Fitting a two-helix minibinder to an Armillaria protein

A tyrosine stood out on the target's helical surface, its ring meeting methionine, phenylalanine, tryptophan and leucine side chains from both ends of the starting binder. It belonged to an Armillaria protein annotated as a NACHT-NTPase and P-loop NTPases N-terminal domain-containing protein, of which this sequence may be a single domain.

Target: MLVLNASLQVASLVEASNIPYVEKLAKVSVAVIELLEKKAKNKEDVKELCESITNTVDVIKALVSMHGEQGAAYFKDICTEMERYLTGIADNLKDA

Starting minibinder, 71 residues: MMEEFERSFERLLRKTAAEYLEDRRRRRDDDDDDDDDDDEEEEEEFLSLLDSLRSNVRKWLRLLRSIMSAL

Computed backbone of the complex, before any changes:
């Protein structure tokens, strides 16, 4: 039951995001968390992972807010790299 | 793969910080704005938030490594 709450927390954050590359990062993060909730023995670690990712997205939103469109340009590459990595993790988890 | 990501992420963070600091220096040198105290505070906040981002990413990479090795 707590497992669904972790996924819902990240999904809530995705819906609050107005920046496309942040939204993509948050969506792939949800996919990874959902796969880990199915596979991981220690659900507490998955919950902690979810909280850490939520905090990360909050920090990115703050940084973008400080600089508007210029901030968006600074963080697009960072978010794209993070998304690419997490997509690879999700693909590996599906094959397991 | 995680090691490659960590290197790329650290490089991108350093690039972002360096470009931000360069842009601020050019604005200060060319700009009419004399309010240096606010500029220093904004710079410290930006660099502090970048450090928070680095710390958060390192935390969930550590967690992710731990979870995946237990599978």
């Amino acid at each position: 039951m707590l497992v669904l709450n972790a996924s819902l927390q990240v999904a809530s954050l995705v819906e609050a995001s107005n920046i496309p590359y942040v939204e993509k990062l948050a969506k792939v993060s949800v996919a990874v968390i959902e796969l880990l909730e199915k596979k991981a023995k220690n659900k507490e670690d998955v919950k902690e992972l979810c909280e850490s990712i939520t905090n990360t997205v909050d920090v990115i939103k703050a940084l973008v807010s400080m600089h508007g469109e210029q901030g968006a340009a600074y963080f697009k590459d960072i978010c794209t790299e993070m998304e690419r990595y997490l997509t690879g993790i999700a693909d590996n988890l599906k094959d397991a | 793969m995680m090691e490659e990501f960590e290197r790329s992420f650290e490089r991108l963070l350093r690039k972002t910080a360096a470009e931000y600091l360069e842009d601020r220096r050019r604005r200060r040198d060319d700009d009419d704005d004399d309010d240096d105290d606010d500029d220093e505070e904004e710079e410290e906040e930006f660099l502090s938030l970048l450090d928070s981002l680095r710390s958060n990413v390192r935390k969930w990479l550590r967690l992710l490594r731990s979870i995946m090795s237990a599978l």

All structures and binding effects here were predicted by computer, not measured at the bench.

The binder's first helix ran from that tyrosine, target Tyr85, past Glu81 and Ile78 to Phe75 and Tyr74. Its second helix returned along target Leu63, Ile60, Ser52 and Leu49. Each design added substitutions to the baseline, the best sequence so far, and was compared with it. Substitutions were carried forward only when the design came out ahead.

Design 1 changed glutamate 6 to alanine, serine 8 to proline, asparagine 56 to histidine and tryptophan 60 to alanine. Glu6 had no lasting contact, Ser8 hydrogen-bonded to target Glu81, Asn56 met target Ser52 and Thr56, and Trp60 spanned target Leu49 to Tyr85. Predicted binding was about unchanged. His56 added target Asn55, Pro8 lost its partner, and Ala60 only grazed the surface. Losing so large a side chain was surprisingly well tolerated, though opposing effects may have cancelled.

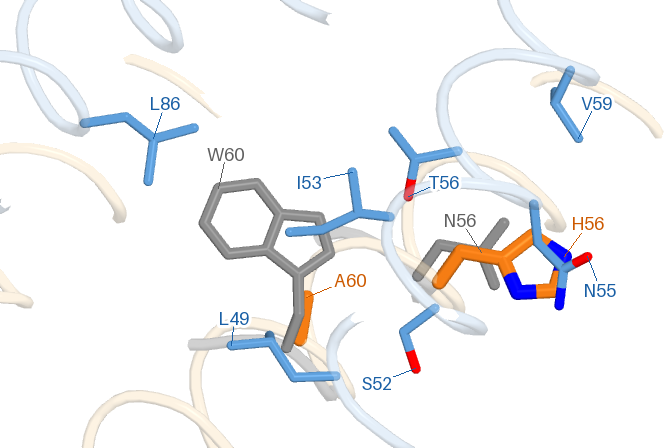
Tryptophan 60 to alanine and asparagine 56 to histidine near target Leu49, Ser52 and Thr56, with old side chains gray, new ones orange and target residues blue. Throughout, dashed lines are the polar contacts of just the one model drawn; the text follows the consensus of the predictions, so the two can differ.

Design 2 changed tyrosine 20 to phenylalanine and aspartate 23 to glutamate. Tyr20 lay against target His67 and Tyr74, while Asp23 hydrogen-bonded to target Gln70 and Tyr74. The modelled interface held level. Phe20 kept only His67 and Glu23 merely brushed Gln70, suggesting that those hydrogen bonds contributed little.

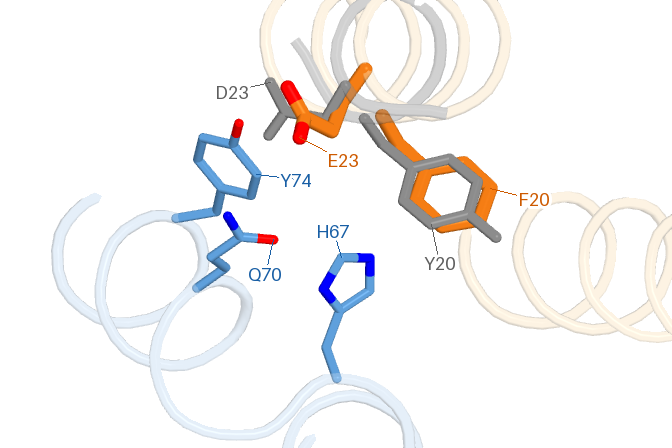
Tyrosine 20 to phenylalanine and aspartate 23 to glutamate, with target His67, Gln70 and Tyr74.

Design 3 combined methionine 1 to glutamine, alanine 17 to arginine, asparagine 56 to histidine and lysine 59 to arginine. Met1 touched target Tyr85, Ala17 had no steady partner, Asn56 met target Ser52 and Thr56, and Lys59 formed a salt bridge with target Glu48. The set was predicted to strengthen binding and became the baseline. His56 added target Asn55, Arg59 kept the bridge, Gln1 barely reached Tyr85 and Arg17 stayed free. Histidine's broader contact may have helped, but no substitution was isolated.

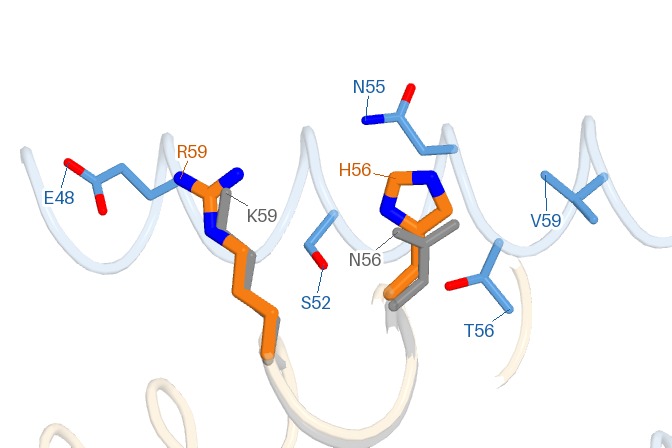
Asparagine 56 to histidine and lysine 59 to arginine, with target Glu48, Ser52, Asn55 and Thr56.

Design 4 changed glutamate 19 to isoleucine, where the first helix rested on target Tyr74. This was expected neither to help nor to hurt. Ile19 leaned on the same ring, and new hydrogen bonds nearby brought no evident benefit. Glutamate's carbon stem perhaps supplied enough packing already.

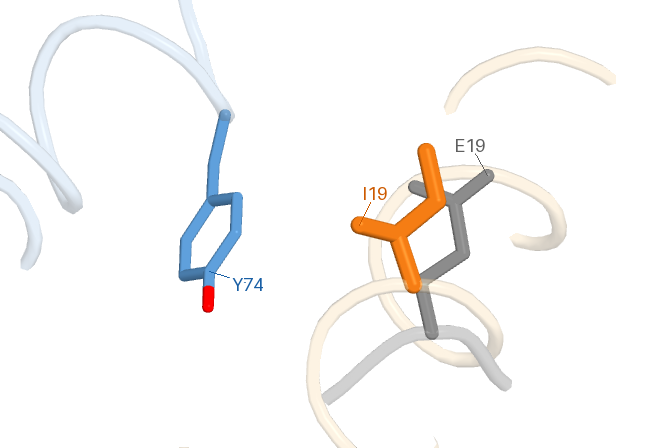
Glutamate 19 to isoleucine beside target Tyr74.

Design 5 changed serine 66 to tyrosine, late in the second helix, where serine scarcely reached target Asp45. Predicted binding stayed much the same. The ring settled against Asp45, but a charged carboxylate probably offered it little hydrophobic reward.

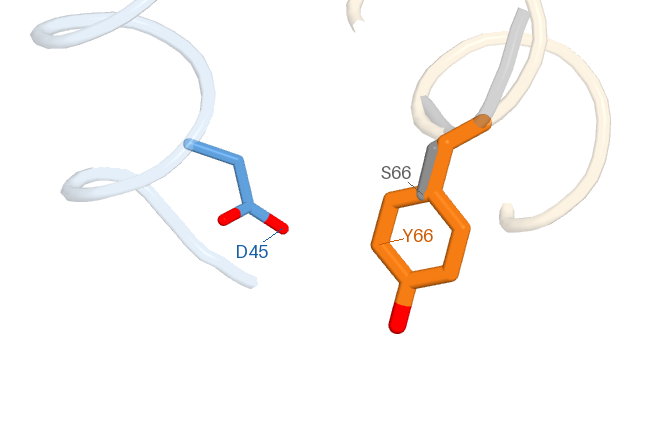
Serine 66 to tyrosine beside target Asp45.

Design 6 changed methionine 2 to valine, phenylalanine 5 to tryptophan, isoleucine 67 to threonine and leucine 71 to tyrosine. Met2 and Phe5 shared target Tyr85, Ile67 nestled among target Leu36, Asp45, Val46 and Leu49, and Leu71 met target Lys39 and Ala40. The modelled interface deteriorated sharply. Trp5 and Tyr71 still lay against the target, but Val2 and Thr67 barely reached it. Putting a small polar residue in a mostly greasy hollow was a plausible cause, though the blame could not be apportioned.

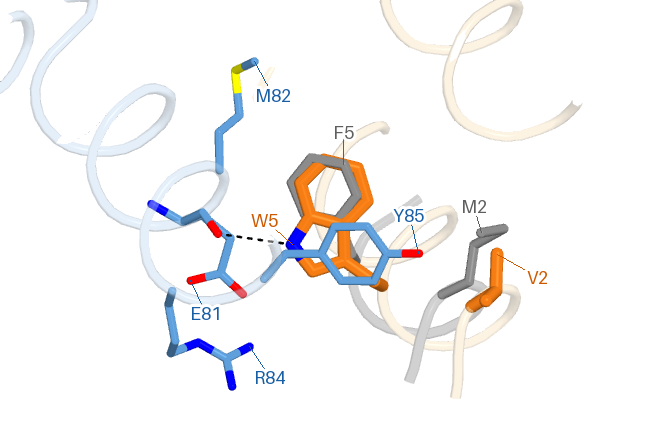
Phenylalanine 5 to tryptophan and methionine 2 to valine, with target Glu81, Met82 and Tyr85.

Design 7 changed glutamate 45 to methionine and leucine 64 to tryptophan. Glu45 touched target Met66, and Leu64 sat among target Leu49, Tyr85 and Ile89. The pair was predicted to weaken binding. Met45 kept its partner, while Trp64 shifted to target Ile89 and Leu93, and binder Arg59 lost its salt bridge. The bulky ring may have unseated the second helix.

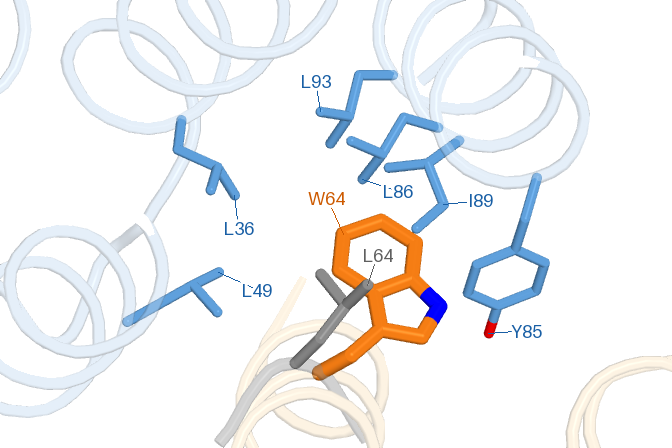
Leucine 64 to tryptophan among target Leu49, Tyr85, Ile89 and Leu93.

Design 8 changed threonine 16 to isoleucine and tryptophan 60 to alanine. Thr16 lay on target Tyr74 and Phe75. Trp60 hydrogen-bonded to target Thr56 and pressed against Leu49, Met82, Tyr85 and their neighbours. The modelled interface improved, and both substitutions were kept. Ile16 met the same rings, Ala60 hardly touched anything, and binder Phe9 and Leu13 gained target Met82 and Ile78, respectively. Isoleucine probably suited the aromatic patch, and alanine may have let the helices settle. However, Ala60 had also appeared in the neutral first design, so its own benefit remained uncertain.

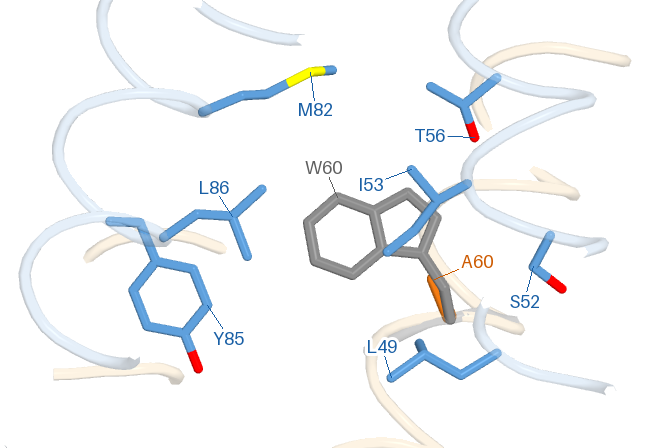
Tryptophan 60 to alanine among target Leu49, Thr56, Met82 and Tyr85.

Design 9 changed serine 8 to arginine, at a position now only skimming target Glu81. No real change in binding was predicted. Arg8 formed a salt bridge with Glu81 but also approached target Arg84, whose like charge may have offset the attraction.

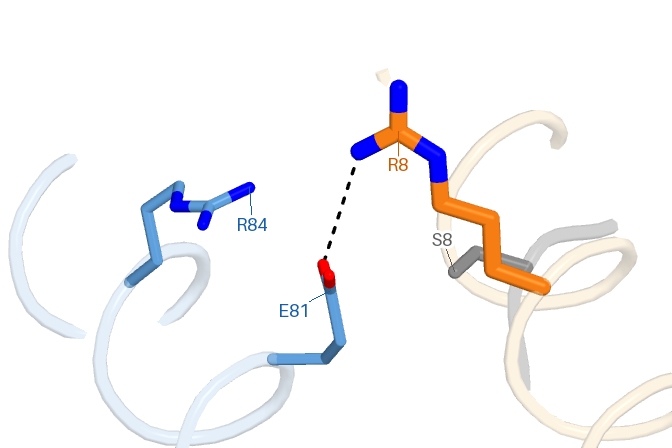
Serine 8 to arginine near target Glu81 and Arg84.

Design 10 changed glutamate 42 to glutamine and leucine 50 to glutamine. Glu42 grazed target Met66 and His67, whereas Leu50 rested on target Leu63 and Phe75. Together they were expected to hurt. Gln42 remained peripheral and Gln50 found no stable contact, making lost hydrophobic packing the likelier explanation.

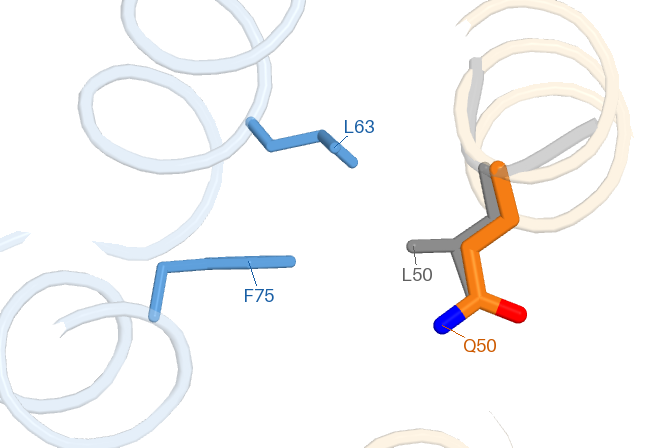
Leucine 50 to glutamine beside target Leu63 and Phe75.

Design 11 changed only leucine 53 to glutamine, midway along the second helix against target Ile60. It was predicted to weaken binding. Gln53 met target Val59 instead, and binder Phe9 and Leu50 each lost some packing. An amide is costly to bury without hydrogen-bond partners, which probably mattered on this oily surface.

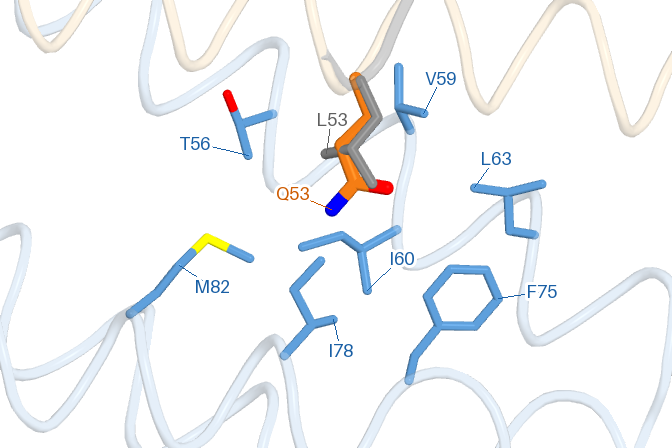
Leucine 53 to glutamine among target Val59, Ile60 and Phe75.

Design 12 changed methionine 2 to arginine and phenylalanine 9 to valine. Met2 leaned on target Tyr85, and Phe9 on target Ile78 and Met82. The modelled interface deteriorated. Neither replacement held a steady contact. Valine was presumably too short and arginine better off in water, and either loss could have mattered.

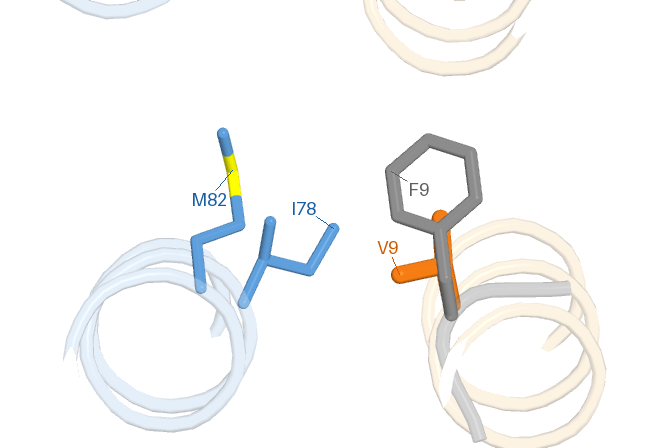
Phenylalanine 9 to valine beside target Ile78 and Met82.

Design 13 changed leucine 12 to phenylalanine and leucine 53 to valine. Leu12 covered target Asp77 and Ile78, while Leu53 met target Ile60. The combination was expected to hurt. Both replacements kept those partners, with Phe12 adding target Glu81 and Val53 adding target Val59, so their contacts did not explain the result. Binder Leu50 parting from target Leu63, or valine's weaker preference for helices, might have contributed.

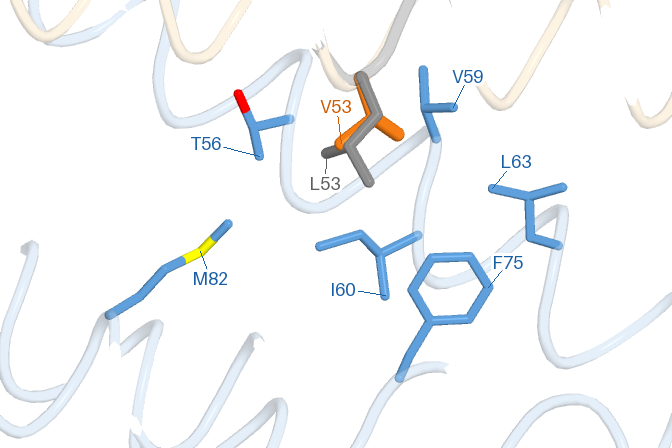
Leucine 53 to valine among target Val59, Ile60 and Leu63.

Design 14 changed leucine 49 to glycine, removing a binder side chain that lay on target Val59 and Leu63. This was predicted to strengthen binding, giving a new baseline. Gly49 barely touched either residue, but on the other helix Ser8 hydrogen-bonded to target Glu81 and Lys15 formed a salt bridge with target Asp77. Glycine usually costs both packing and helix stability, so local chemistry offered no explanation. Removing the bulk perhaps let the binder sit differently.

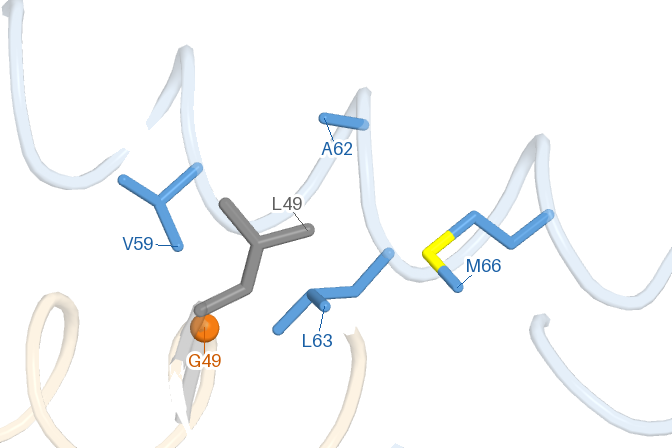
Leucine 49 to glycine near target Val59, Ala62, Leu63 and Met66.

Design 15 changed phenylalanine 46 to leucine, where the ring sat among target Leu63, His67, Tyr74 and Phe75. The modelled interface deteriorated. Leu46 retained only His67, and binder Glu19 and Tyr20 also lost contacts. Being hydrophobic was apparently not enough here without the reach and flat face of a ring.

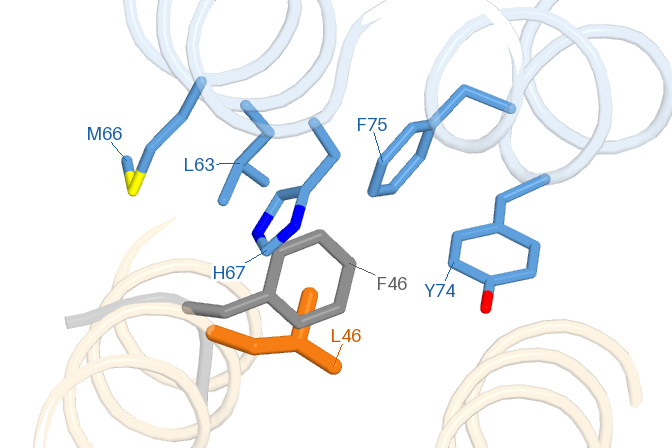
Phenylalanine 46 to leucine among target Leu63, His67, Tyr74 and Phe75.

Design 16 changed glutamate 19 to arginine and aspartate 39 to isoleucine. Glu19 rested on target Tyr74, and Asp39 had no regular partner. Predicted binding hardly moved. Arg19 still lay on Tyr74 and Ile39 stayed unengaged. Binder Lys15 lost its salt bridge, which suggested that this bridge was dispensable.

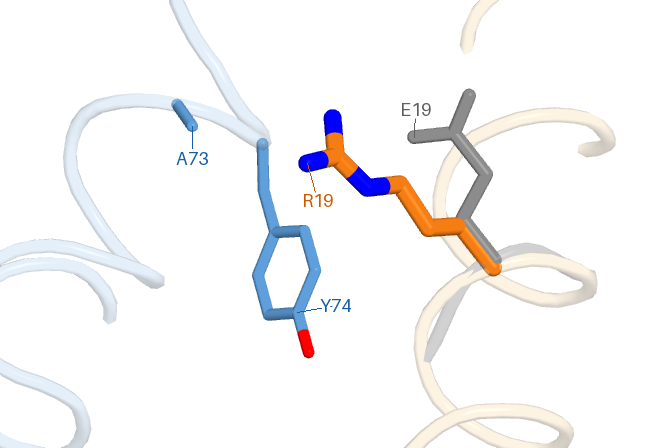
Glutamate 19 to arginine beside target Ala73 and Tyr74.

Design 17 changed methionine 2 to phenylalanine, against target Tyr85. The substitution was predicted to weaken binding. Phe2 touched the same tyrosine, so the contacts left the cause unclear. Flexible methionine may simply have fitted the ring better.

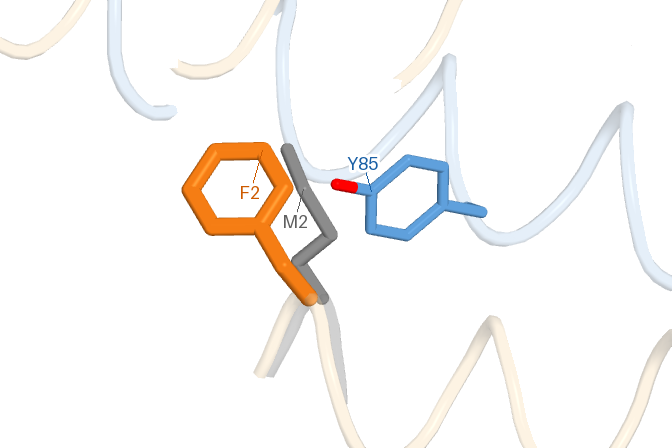
Methionine 2 to phenylalanine beside target Tyr85.

Design 18 changed serine 8 to arginine and serine 66 to arginine. Ser8 hydrogen-bonded to target Glu81, and Ser66 brushed target Asp45. The expected effect was neutral. Arg66 made a salt bridge with Asp45, while Arg8 only skimmed Glu81. One polar contact may have replaced another, or both were too exposed to water to matter much.

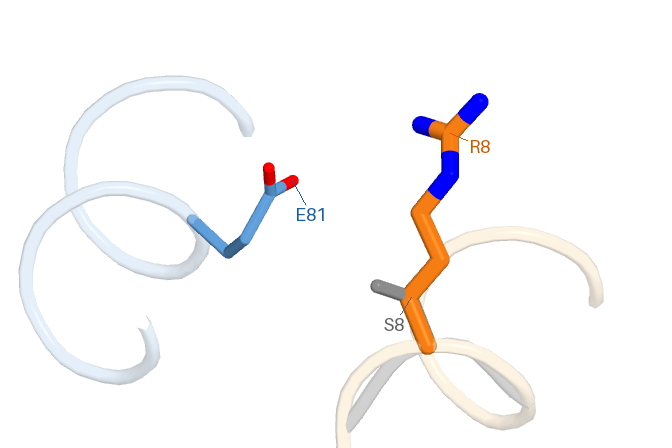
Serine 8 to arginine beside target Glu81.

Design 19 changed histidine 56 to tyrosine and alanine 60 to histidine. His56 lay on target Asn55 and Thr56, while Ala60 lightly touched target Leu49, Ser52 and Ile53. The pair was predicted to weaken binding greatly. Tyr56 reached target Val59 and His60 hydrogen-bonded to target Tyr85, yet the first helix lost its polar links to target Glu81 and Asp77. The added bulk may have shifted the binder, or burying polar histidine may have been costly.

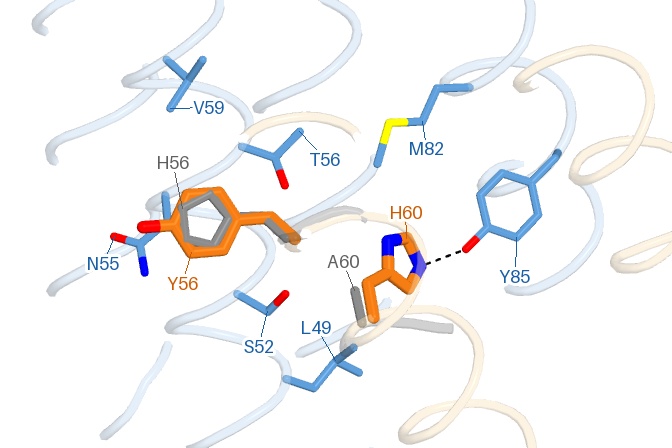
Histidine 56 to tyrosine and alanine 60 to histidine, with target Leu49, Ser52, Val59 and Tyr85.

The best overall was design 14, with a confidently modelled interface and predicted binding far better than at the start. It carried Gln1, Arg17, His56 and Arg59 from design 3, Ile16 and Ala60 from design 8, and its own Gly49.

Final sequence: QMEEFERSFERLLRKIRAEYLEDRRRRRDDDDDDDDDDDEEEEEEFLSGLDSLRSHVRRALRLLRSIMSAL

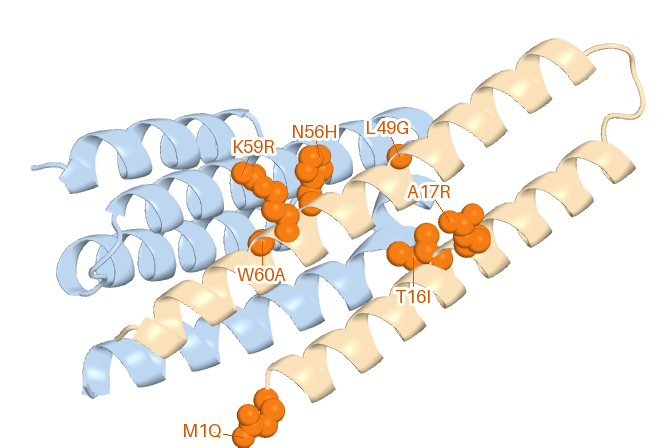
The whole final complex, with the target pale blue, the binder pale orange and side chains that differ from the start as orange spheres.

The predictions favored a hydrophobic face spread across both binder helices. Single substitutions gave the clearest evidence: flexible Met2 against target Tyr85, aromatic Phe46 beside target Tyr74 and Phe75, and nonpolar Leu53 on target Ile60. Combined substitutions suggested keeping binder Phe9 on target Ile78, binder Ile16 and Leu50 on target Phe75, and medium-sized aliphatic side chains at binder positions 64 and 67. Binder His56 and Arg59 covered the polar stretch from target Glu48 to Thr56.

The predictions also favored leaving room, with glycine at binder position 49 and, less certainly, alanine at 60. Designs that put glutamine into the hydrophobic face, shortened its anchors, or added bulk at 64 or at 56 and 60 together fared worse. New charges or larger side chains at binder positions 8, 19 and 66 made little difference. In these models, the target rewarded well-fitted nonpolar side chains more than extra contacts around the rim.